Researcher: What is the target, and where on it does the binder sit?

Modeller: It is a Roadblock/LC7 domain-containing protein from a Gemmatimonadales bacterium, possibly one domain of a longer chain. The site mixes three surfaces. Strand residues V70, H71, L72 and R73 form one part, helix residues L55, L100, G101, L102 and R104 another, and loop residues P15, P67, F69, D97 and N99 the rest. So it offers greasy patches, an acidic spot at D97 and basic ones at R73 and R104.

Researcher: The binder is a nanobody of 118 residues, numbered straight along the chain rather than by an antibody scheme. These are the sequences.

Target: MSPTNAVLERVTRVPGVRGSLLISGTDGLVVAERLMDGIDGRAIAALAANLIQRLVRATAGAGMRIPTFVHLRGNTGSVLAAPGRNDLVLVALAGVDANLGLARVEMLDAVGRLA

Starting nanobody: QVQLVESGGGLVQPGGSLRLSCAASGFTFSDAEMNWYRQVPGQGLEWVTSITITGTTHYADSVKGRFTVSRDNPKSTVSLQMNSLKPEDTGVYYCMAYLVDFPGEDHWGQGTQVTVSS

Structure prediction before any mutation:
């Protein structure tokens, strides 16, 4: 198993995480994915890339650093994102009762290893 | 200012019980997932248990069936009941609050020592 796929497997095994992706932040292309059935990886990647790009522009305009972790809470769950080096963004989809604290720890560790 | 203060640690014999408590302030407690981690001597931090904002609990396999996490939102406390303690449970136990509001951040207490020894 490649190091990228092993990282995605570890993140996805966090209770309540329904899938994870590694994407290009600039163009939203999926580099790797591990998703449950019925999840549209391309749509999630496009959403995550768009949001990260907007945060980069907003923080640069304000003289601020981009956050190392982003949590978007919705009605049916959450999208979690950890920007890494080399234009990579690690993304996870979490259900409403997911173990979010563990997901954050695992995602930050994972993105640090891939850099 | 976020503060988390753990208490209830101590020395106990194998097979014994302890109850840890974590008092929280400086944030909306009901909007935080609460977690317990432990640091075993010579090892890194190990996740022990979580309780979500809706009360759903998750446990590491090594403690499942022996440990019970609970929260009291009006009192801003999370508790960890530890039964059937083993020498392997020895470590510093940390309370961690994961704040679910954007951008998603964790905050850590200072820890409380638990020692399981004859």

Modeller: Everything we discuss, structures and outcomes alike, is computed; nothing here has been measured. In the starting model, the binder's CDR2 residues S50, T52, T54, T56 and H58 gather around the target's D97 and N99. E33 in CDR1 uses its side chain to hydrogen-bond the backbone of the target's L100 and G101. CDR3 covers the strand and the helix beside it.

Researcher: Trial 1 is G104I, late in CDR3. What happens when that glycine gains a side chain?

Modeller: The variant ranks lower in the predictions, so the baseline stays as it is. G104 only grazes the target's F69, H71 and R104, and the model finds no trustworthy placement for I104. A likely reason is size: a bulky side chain may not fit where glycine has none.

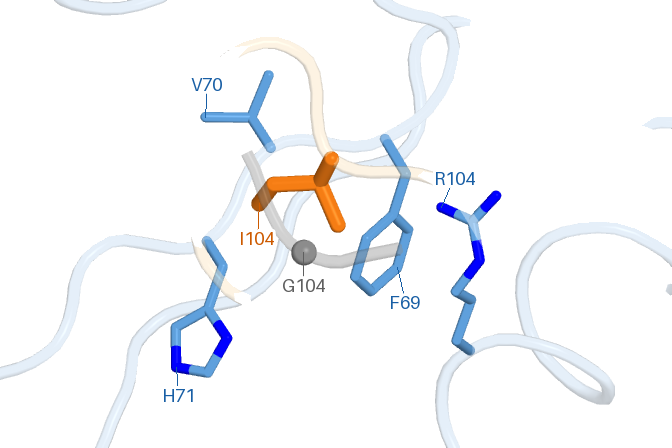
G104I in close-up, with the old side chain gray, the new one orange and the target's F69, V70, H71 and R104 blue. The close-ups each come from a single predicted structure, whose polar contacts are dashed; some don't hold up in repeat predictions, and the text doesn't count them.

Researcher: Trial 2 is P103V, one position earlier in CDR3.

Modeller: V103 is expected to be a weaker binder, and P103 stays. In the baseline, P103 shares a backbone-to-backbone hydrogen bond with the target's H71. No reliable position emerges for V103, so the contacts do not say why it falls short.

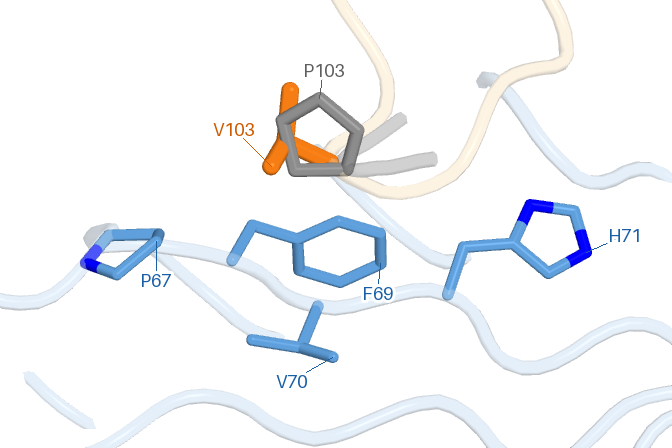
P103V in close-up, with the target's P67, F69, V70 and H71.

Researcher: Trial 3 pairs N35D in CDR1 with D101E in CDR3.

Modeller: The predicted effect is strongly negative, and neither substitution is kept. Both original residues touch the target only lightly, N35 at N99 and G101, D101 at R73. Contacts that slight do not explain so large a drop, and the pair leaves open which substitution is responsible.

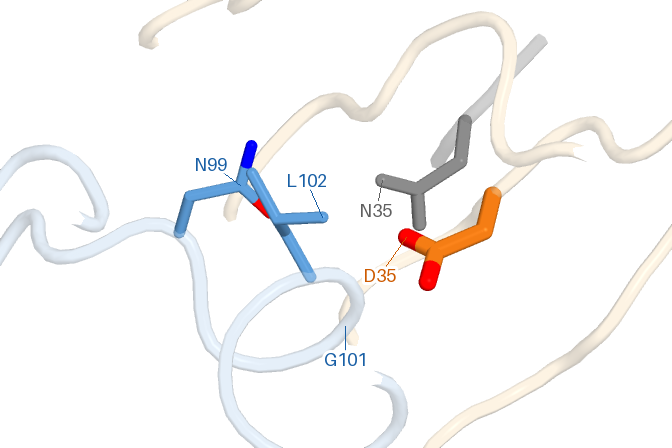
N35D in close-up, with the target's N99, G101 and L102.

Researcher: Trial 4 joins two CDR3 substitutions, Y98L + F102W.

Modeller: Together they rank lower by prediction, and the baseline is unchanged. Y98 packs against the target's F69, H71, L100, G101 and R104 and hydrogen-bonds H71, while F102 rests on V70. Leucine has neither a ring nor a hydroxyl, which may cost contacts at 98, but the trial cannot separate that from the larger tryptophan at 102.

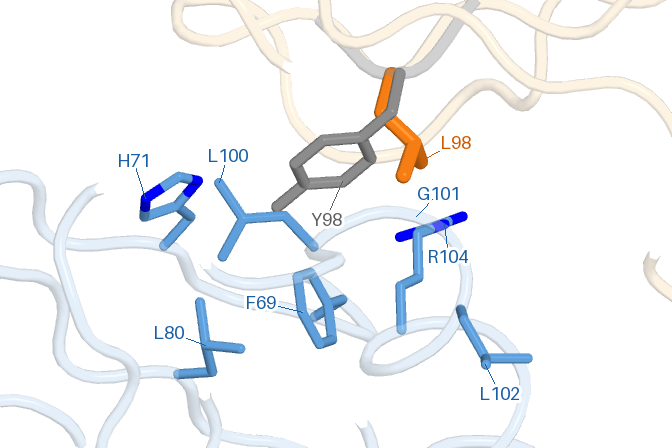
Y98L, laid onto the earlier design's pose, with the target's F69, H71, L80, L100, G101, L102 and R104.

Researcher: Trial 5 is V100E, in the middle of CDR3 and close to the target's R73.

Modeller: The model expects a weaker binder, so V100 remains. Valine packs on the target's H71 and R73, and its backbone hydrogen-bonds H71. An acid near a basic arginine might look attractive, yet the prediction goes the other way. With no dependable pose for E100, the contacts leave that unexplained.

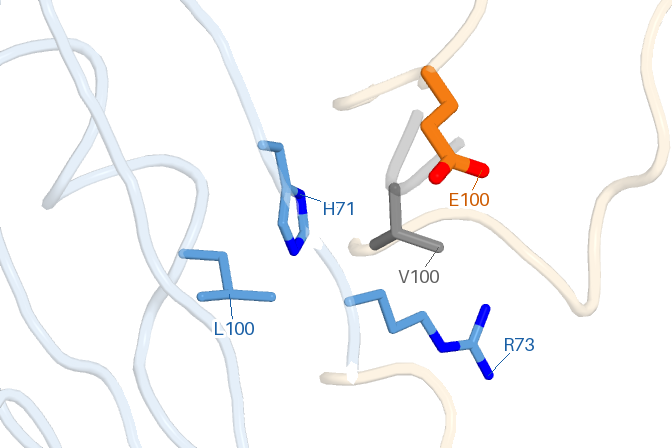
V100E, laid onto the earlier design's pose, with the target's H71, R73 and L100.

Researcher: Trial 6 returns to position 103 with P103L.

Modeller: This one ranks higher in the predictions and becomes the new baseline. L103 packs on the target's P67, a contact P103 lacks. The backbone pairing with H71 passes from 103 to the neighbouring F102, while V100 loses its contacts with H71 and R73. Leucine is longer than valine as well as greasy, which may be why it reaches P67 and suits this position better.

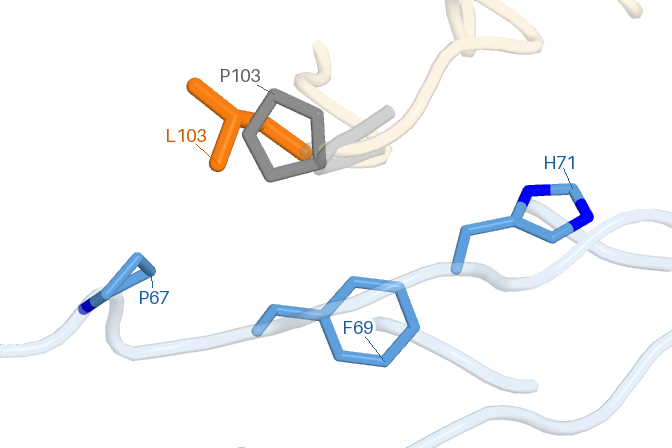
P103L in close-up, with the target's P67, F69 and H71.

Researcher: Trial 7 combines E33S in CDR1 with F102P in CDR3.

Modeller: The pair ranks far lower by prediction and is dropped. In the current baseline, F102 packs on the target's L55, V70 and L72 and pairs backbone to backbone with H71. Proline is smaller and has no aromatic ring, so it probably fills that greasy area poorly. Serine is also shorter than E33, whose side chain bonds the backbone of L100 and G101, but the two effects cannot be told apart here.

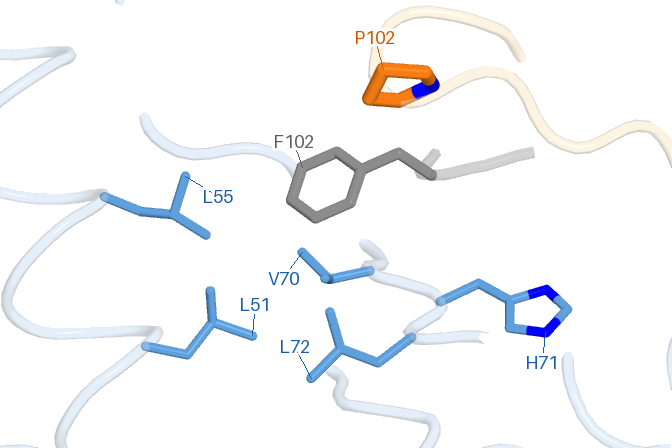
F102P, laid onto the earlier design's pose, with the target's L51, L55, V70, H71 and L72.

Researcher: Trial 8 is F102Y, which keeps the ring and adds a hydroxyl.

Modeller: A much weaker binder is expected, and F102 stays in the baseline. The phenylalanine sits among the target's L55, V70 and L72, and the model cannot place Y102 with any confidence. The added polar group is probably unwelcome among those greasy side chains.

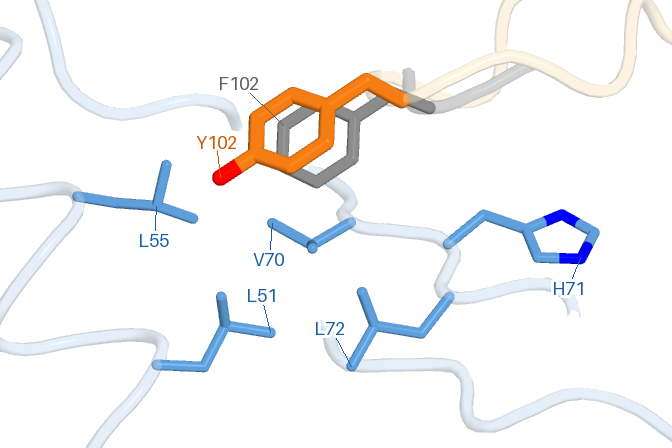
F102Y in close-up, with the target's L51, L55, V70, H71 and L72.

Researcher: Trial 9 is the reverse kind of change, Y98F, which removes a hydroxyl.

Modeller: F98 ranks lower in the predictions, and the baseline holds. Y98 both packs on the target's F69, H71, L100, G101 and R104 and hydrogen-bonds H71. Phenylalanine keeps the ring but cannot make a side-chain hydrogen bond, so losing that bond is the likeliest cost.

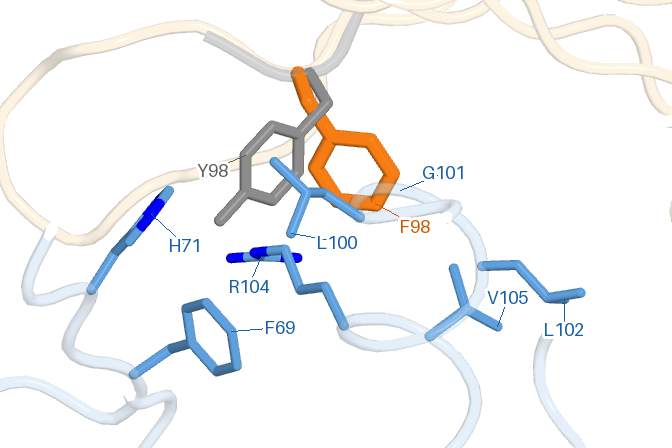
Y98F, laid onto the earlier design's pose, with the target's F69, H71, L100, G101, L102, R104 and V105.

Researcher: Trial 10 is F102S, a small polar residue in place of the phenylalanine.

Modeller: The predicted effect is strongly negative, so nothing carries forward. F102 supplies the packing against the target's L55, V70 and L72. Serine is too small and too polar to replace it, which fits the outcome, although S102 itself gets no firm placement.

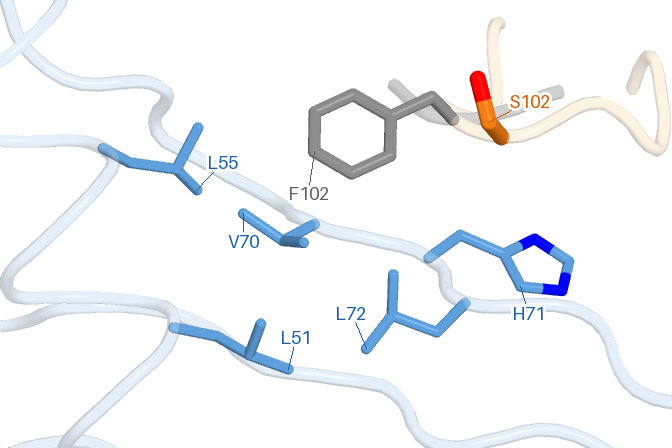
F102S in close-up, with the target's L51, L55, V70, H71 and L72.

Researcher: Trial 11 joins T52P in CDR2 with Y98H in CDR3.

Modeller: This pair is predicted to bind far more weakly, and both original residues stay. T52 hydrogen-bonds the target's D97, and proline's side chain has no group to do that. At 98, histidine has a smaller ring than tyrosine and no hydroxyl, so it may cover less of the surface around H71. How much each substitution contributes is not resolved.

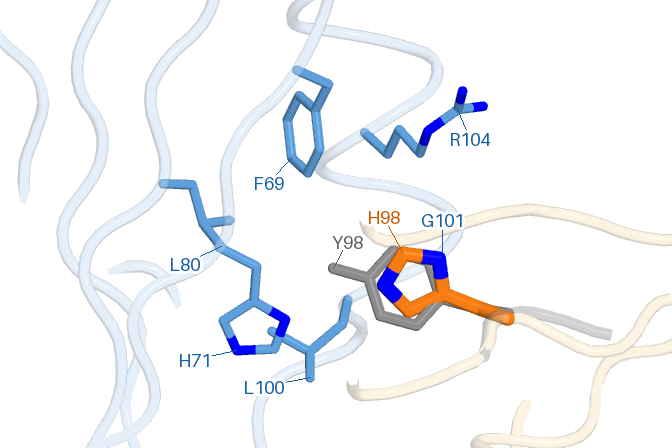
Y98H in close-up, with the target's F69, H71, L80, L100, G101 and R104.

Researcher: Trial 12 is D106E, at the end of CDR3. It keeps the charge and lengthens the side chain.

Modeller: E106 ranks lower by prediction, leaving D106 in place. Both acids pack on the target's R104 and form a salt bridge with it, so the direct contacts look alike. The one visible loss is elsewhere, where the binder's M96 no longer packs on G101. The extra length may disturb the fit, but the contacts only hint at that.

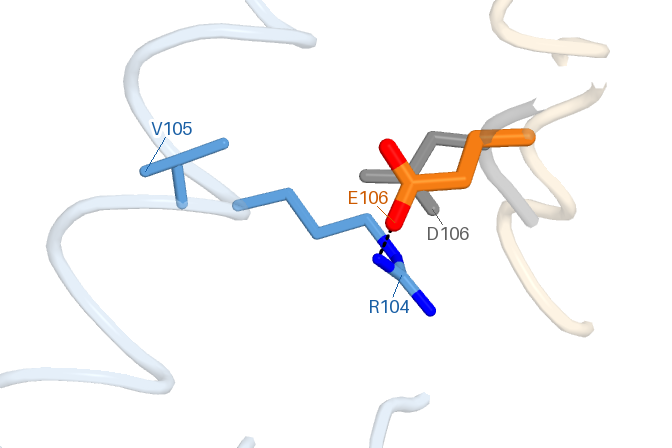
D106E in close-up, with the target's R104 and V105.

Researcher: Trial 13 tests F102P alone.

Modeller: The single substitution is expected to be a much weaker binder, and the baseline does not move. The phenylalanine's packing on the target's L55, V70 and L72 is again what is at stake, and P102 has no convincing pose. So proline at 102 is enough for a large predicted loss without any change at E33, whose own share in the earlier pair stays unknown.

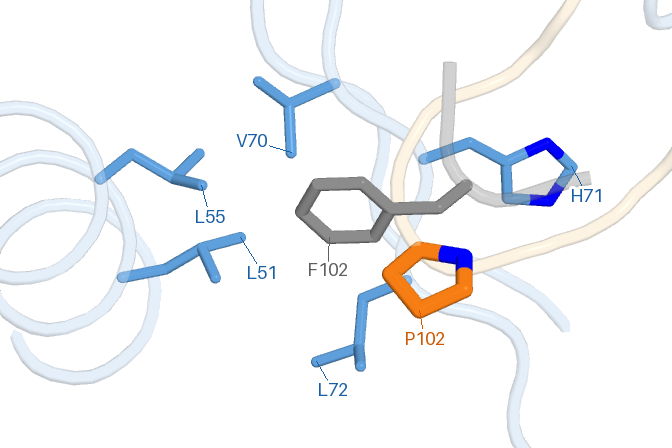
F102P on its own in close-up, with the target's L51, L55, V70, H71 and L72.

Researcher: Trial 14 is D106S, which gives up the negative charge facing the target's R104.

Modeller: S106 ranks higher in the predictions and joins the baseline. The salt bridge goes, but serine still packs on R104 and hydrogen-bonds it, and the binder's V100 regains packing on R73. A smaller polar side chain may simply fit better here, since the contacts at R104 alone would not foretell a gain.

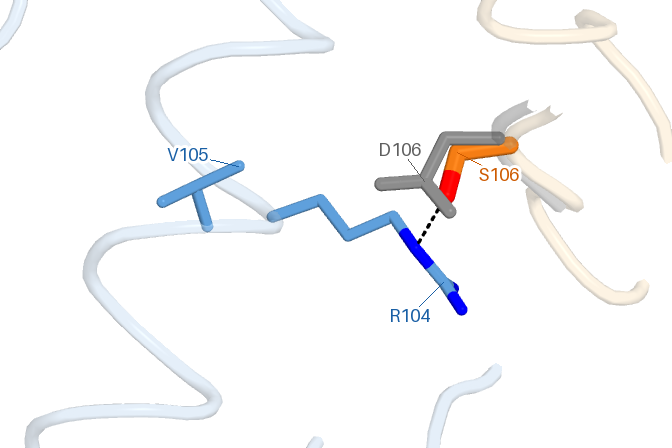
D106S in close-up, with the target's R104 and V105.

Researcher: Trial 15 is G104M, another side chain at the glycine position.

Modeller: The predicted effect is strongly negative, and G104 is retained. In this baseline the glycine's backbone hydrogen-bonds the target's R104, and M104 has no pose worth trusting. As with isoleucine, the likely problem is bulk where glycine has no side chain.

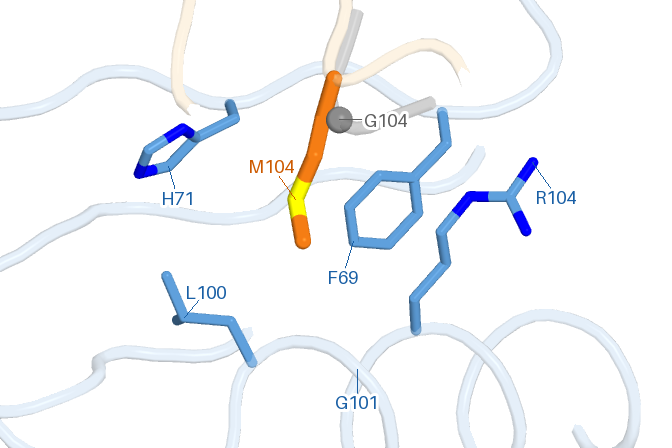
G104M in close-up, with the target's F69, H71, L100, G101 and R104.

Researcher: Trial 16 puts F102P into the updated baseline, which now carries L103 and S106.

Modeller: It ranks far lower by prediction here too, and F102 stays. The phenylalanine packs on the target's L51, L55, V70 and L72 and pairs with H71 through the backbone. P102 keeps only a faint touch on H71, consistent with a small, ringless residue leaving the greasy surface uncovered.

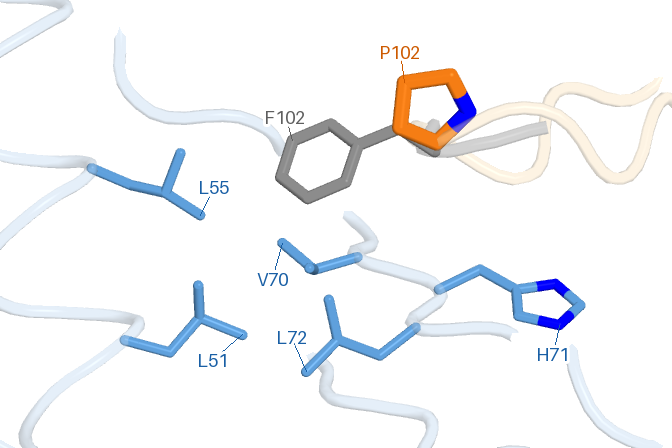
F102P in the updated baseline, with the target's L51, L55, V70, H71 and L72.

Researcher: Trial 17 pairs T54R in CDR2 with V100L in CDR3.

Modeller: The pair is expected to be a stronger binder, and both substitutions enter the baseline. T54's hydrogen bond to the target's D97 gives way to packing and a salt bridge from R54, opposite charges that plausibly attract. L100 packs on H71, R73 and L100 of the target, where V100 reaches only R73. E33 loses its packing on N99. The gain belongs to the pair, as neither is tested alone.

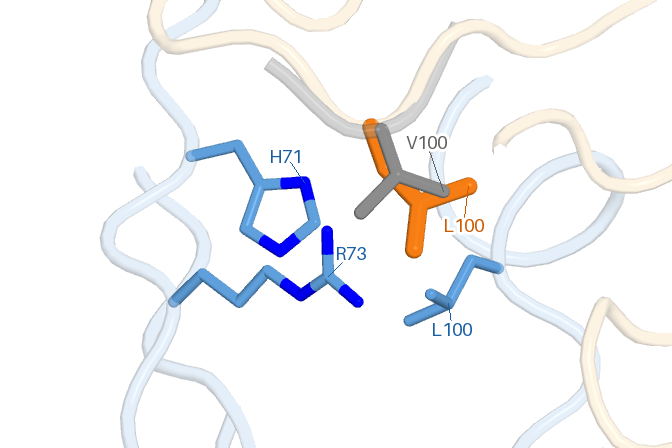
V100L in close-up, with the target's H71, R73 and L100.

Researcher: Trial 18 is L100N + L103M, both in CDR3.

Modeller: The predicted ranking is essentially unchanged, so the baseline keeps its two leucines. N100 packs only on the target's H71, losing R73 and L100, while M103 still packs on P67. Methionine is also long and greasy, which may explain why that contact survives. Whether one substitution offsets the other is unclear.

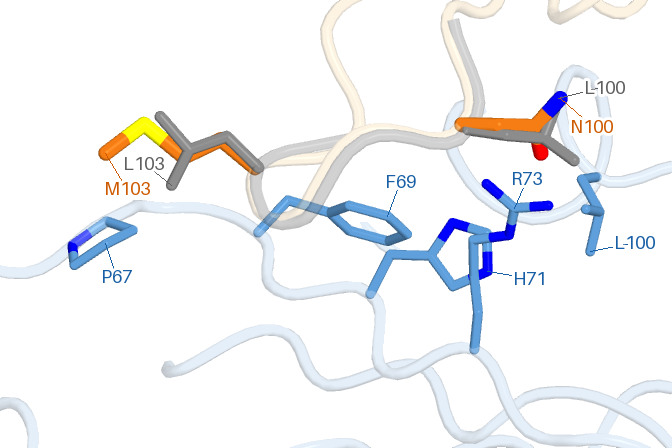
L100N + L103M in close-up, with the target's P67, F69, H71, R73 and L100.

Researcher: Trial 19 is R54K, one positive residue for another in CDR2.

Modeller: K54 ranks far lower in the predictions, and R54 stays. Lysine still packs on the target's D97 but does not form the salt bridge seen with arginine. Contacts also vanish elsewhere: W47 with N99, M96 with G101 and Y98 with F69. The lost salt bridge is a plausible part of the cost, though the scattered losses suggest it is not the whole story.

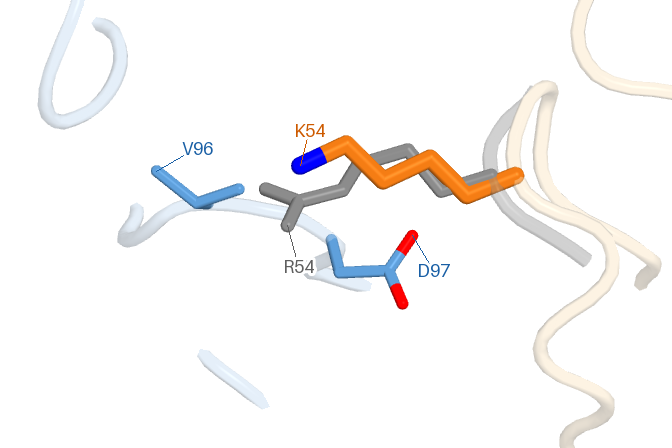
R54K in close-up, with the target's V96 and D97.

Researcher: Which design is best overall, and how does it differ from the start?

Modeller: The best is the baseline from trial 17, carrying T54R, V100L, P103L and D106S. It ranks far higher than the start by prediction, and its modelled interface is held with moderate confidence.

Final nanobody: QVQLVESGGGLVQPGGSLRLSCAASGFTFSDAEMNWYRQVPGQGLEWVTSITIRGTTHYADSVKGRFTVSRDNPKSTVSLQMNSLKPEDTGVYYCMAYLLDFLGESHWGQGTQVTVSS

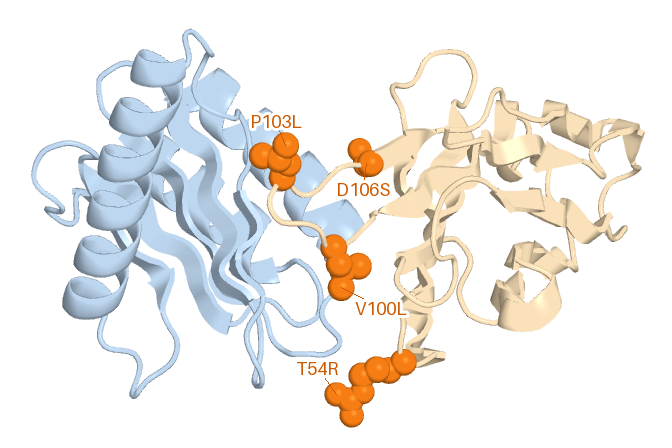
The whole final complex, target pale blue and binder pale orange, with the side chains that differ from the start shown as orange spheres.

Researcher: So what does this target want from a binder?

Modeller: The predictions favor an aromatic, greasy anchor at 102. Phenylalanine covers the target's L51, L55, V70 and L72, while proline, serine and tyrosine each cost a great deal. At 98 they favor tyrosine, which combines a ring with a hydrogen bond to H71. Phenylalanine alone there does worse, and leucine and histidine do worse in pairs.

At 103, a long greasy side chain that reaches P67 is preferred. Leucine beats proline, valine falls short, and methionine looks tolerable, though it is tested only alongside L100N. Position 104 is best left as glycine, since isoleucine and methionine both lose. At 106, small, polar serine is favored over either acid, even though the acids form a salt bridge with R104.

Near D97, arginine at 54 is clearly preferred to lysine. Its advantage over threonine is less certain, because it arrives together with V100L. Position 100 is looser: leucine comes in with that winning pair, asparagine is tolerated alongside L103M, and glutamate is best avoided.

E33, S50, T52, T56 and H58 supply polar contacts around D97, N99 and the backbone of L100 and G101. The predictions give reason to keep them, but no trial tests any of them alone, so their individual worth remains open.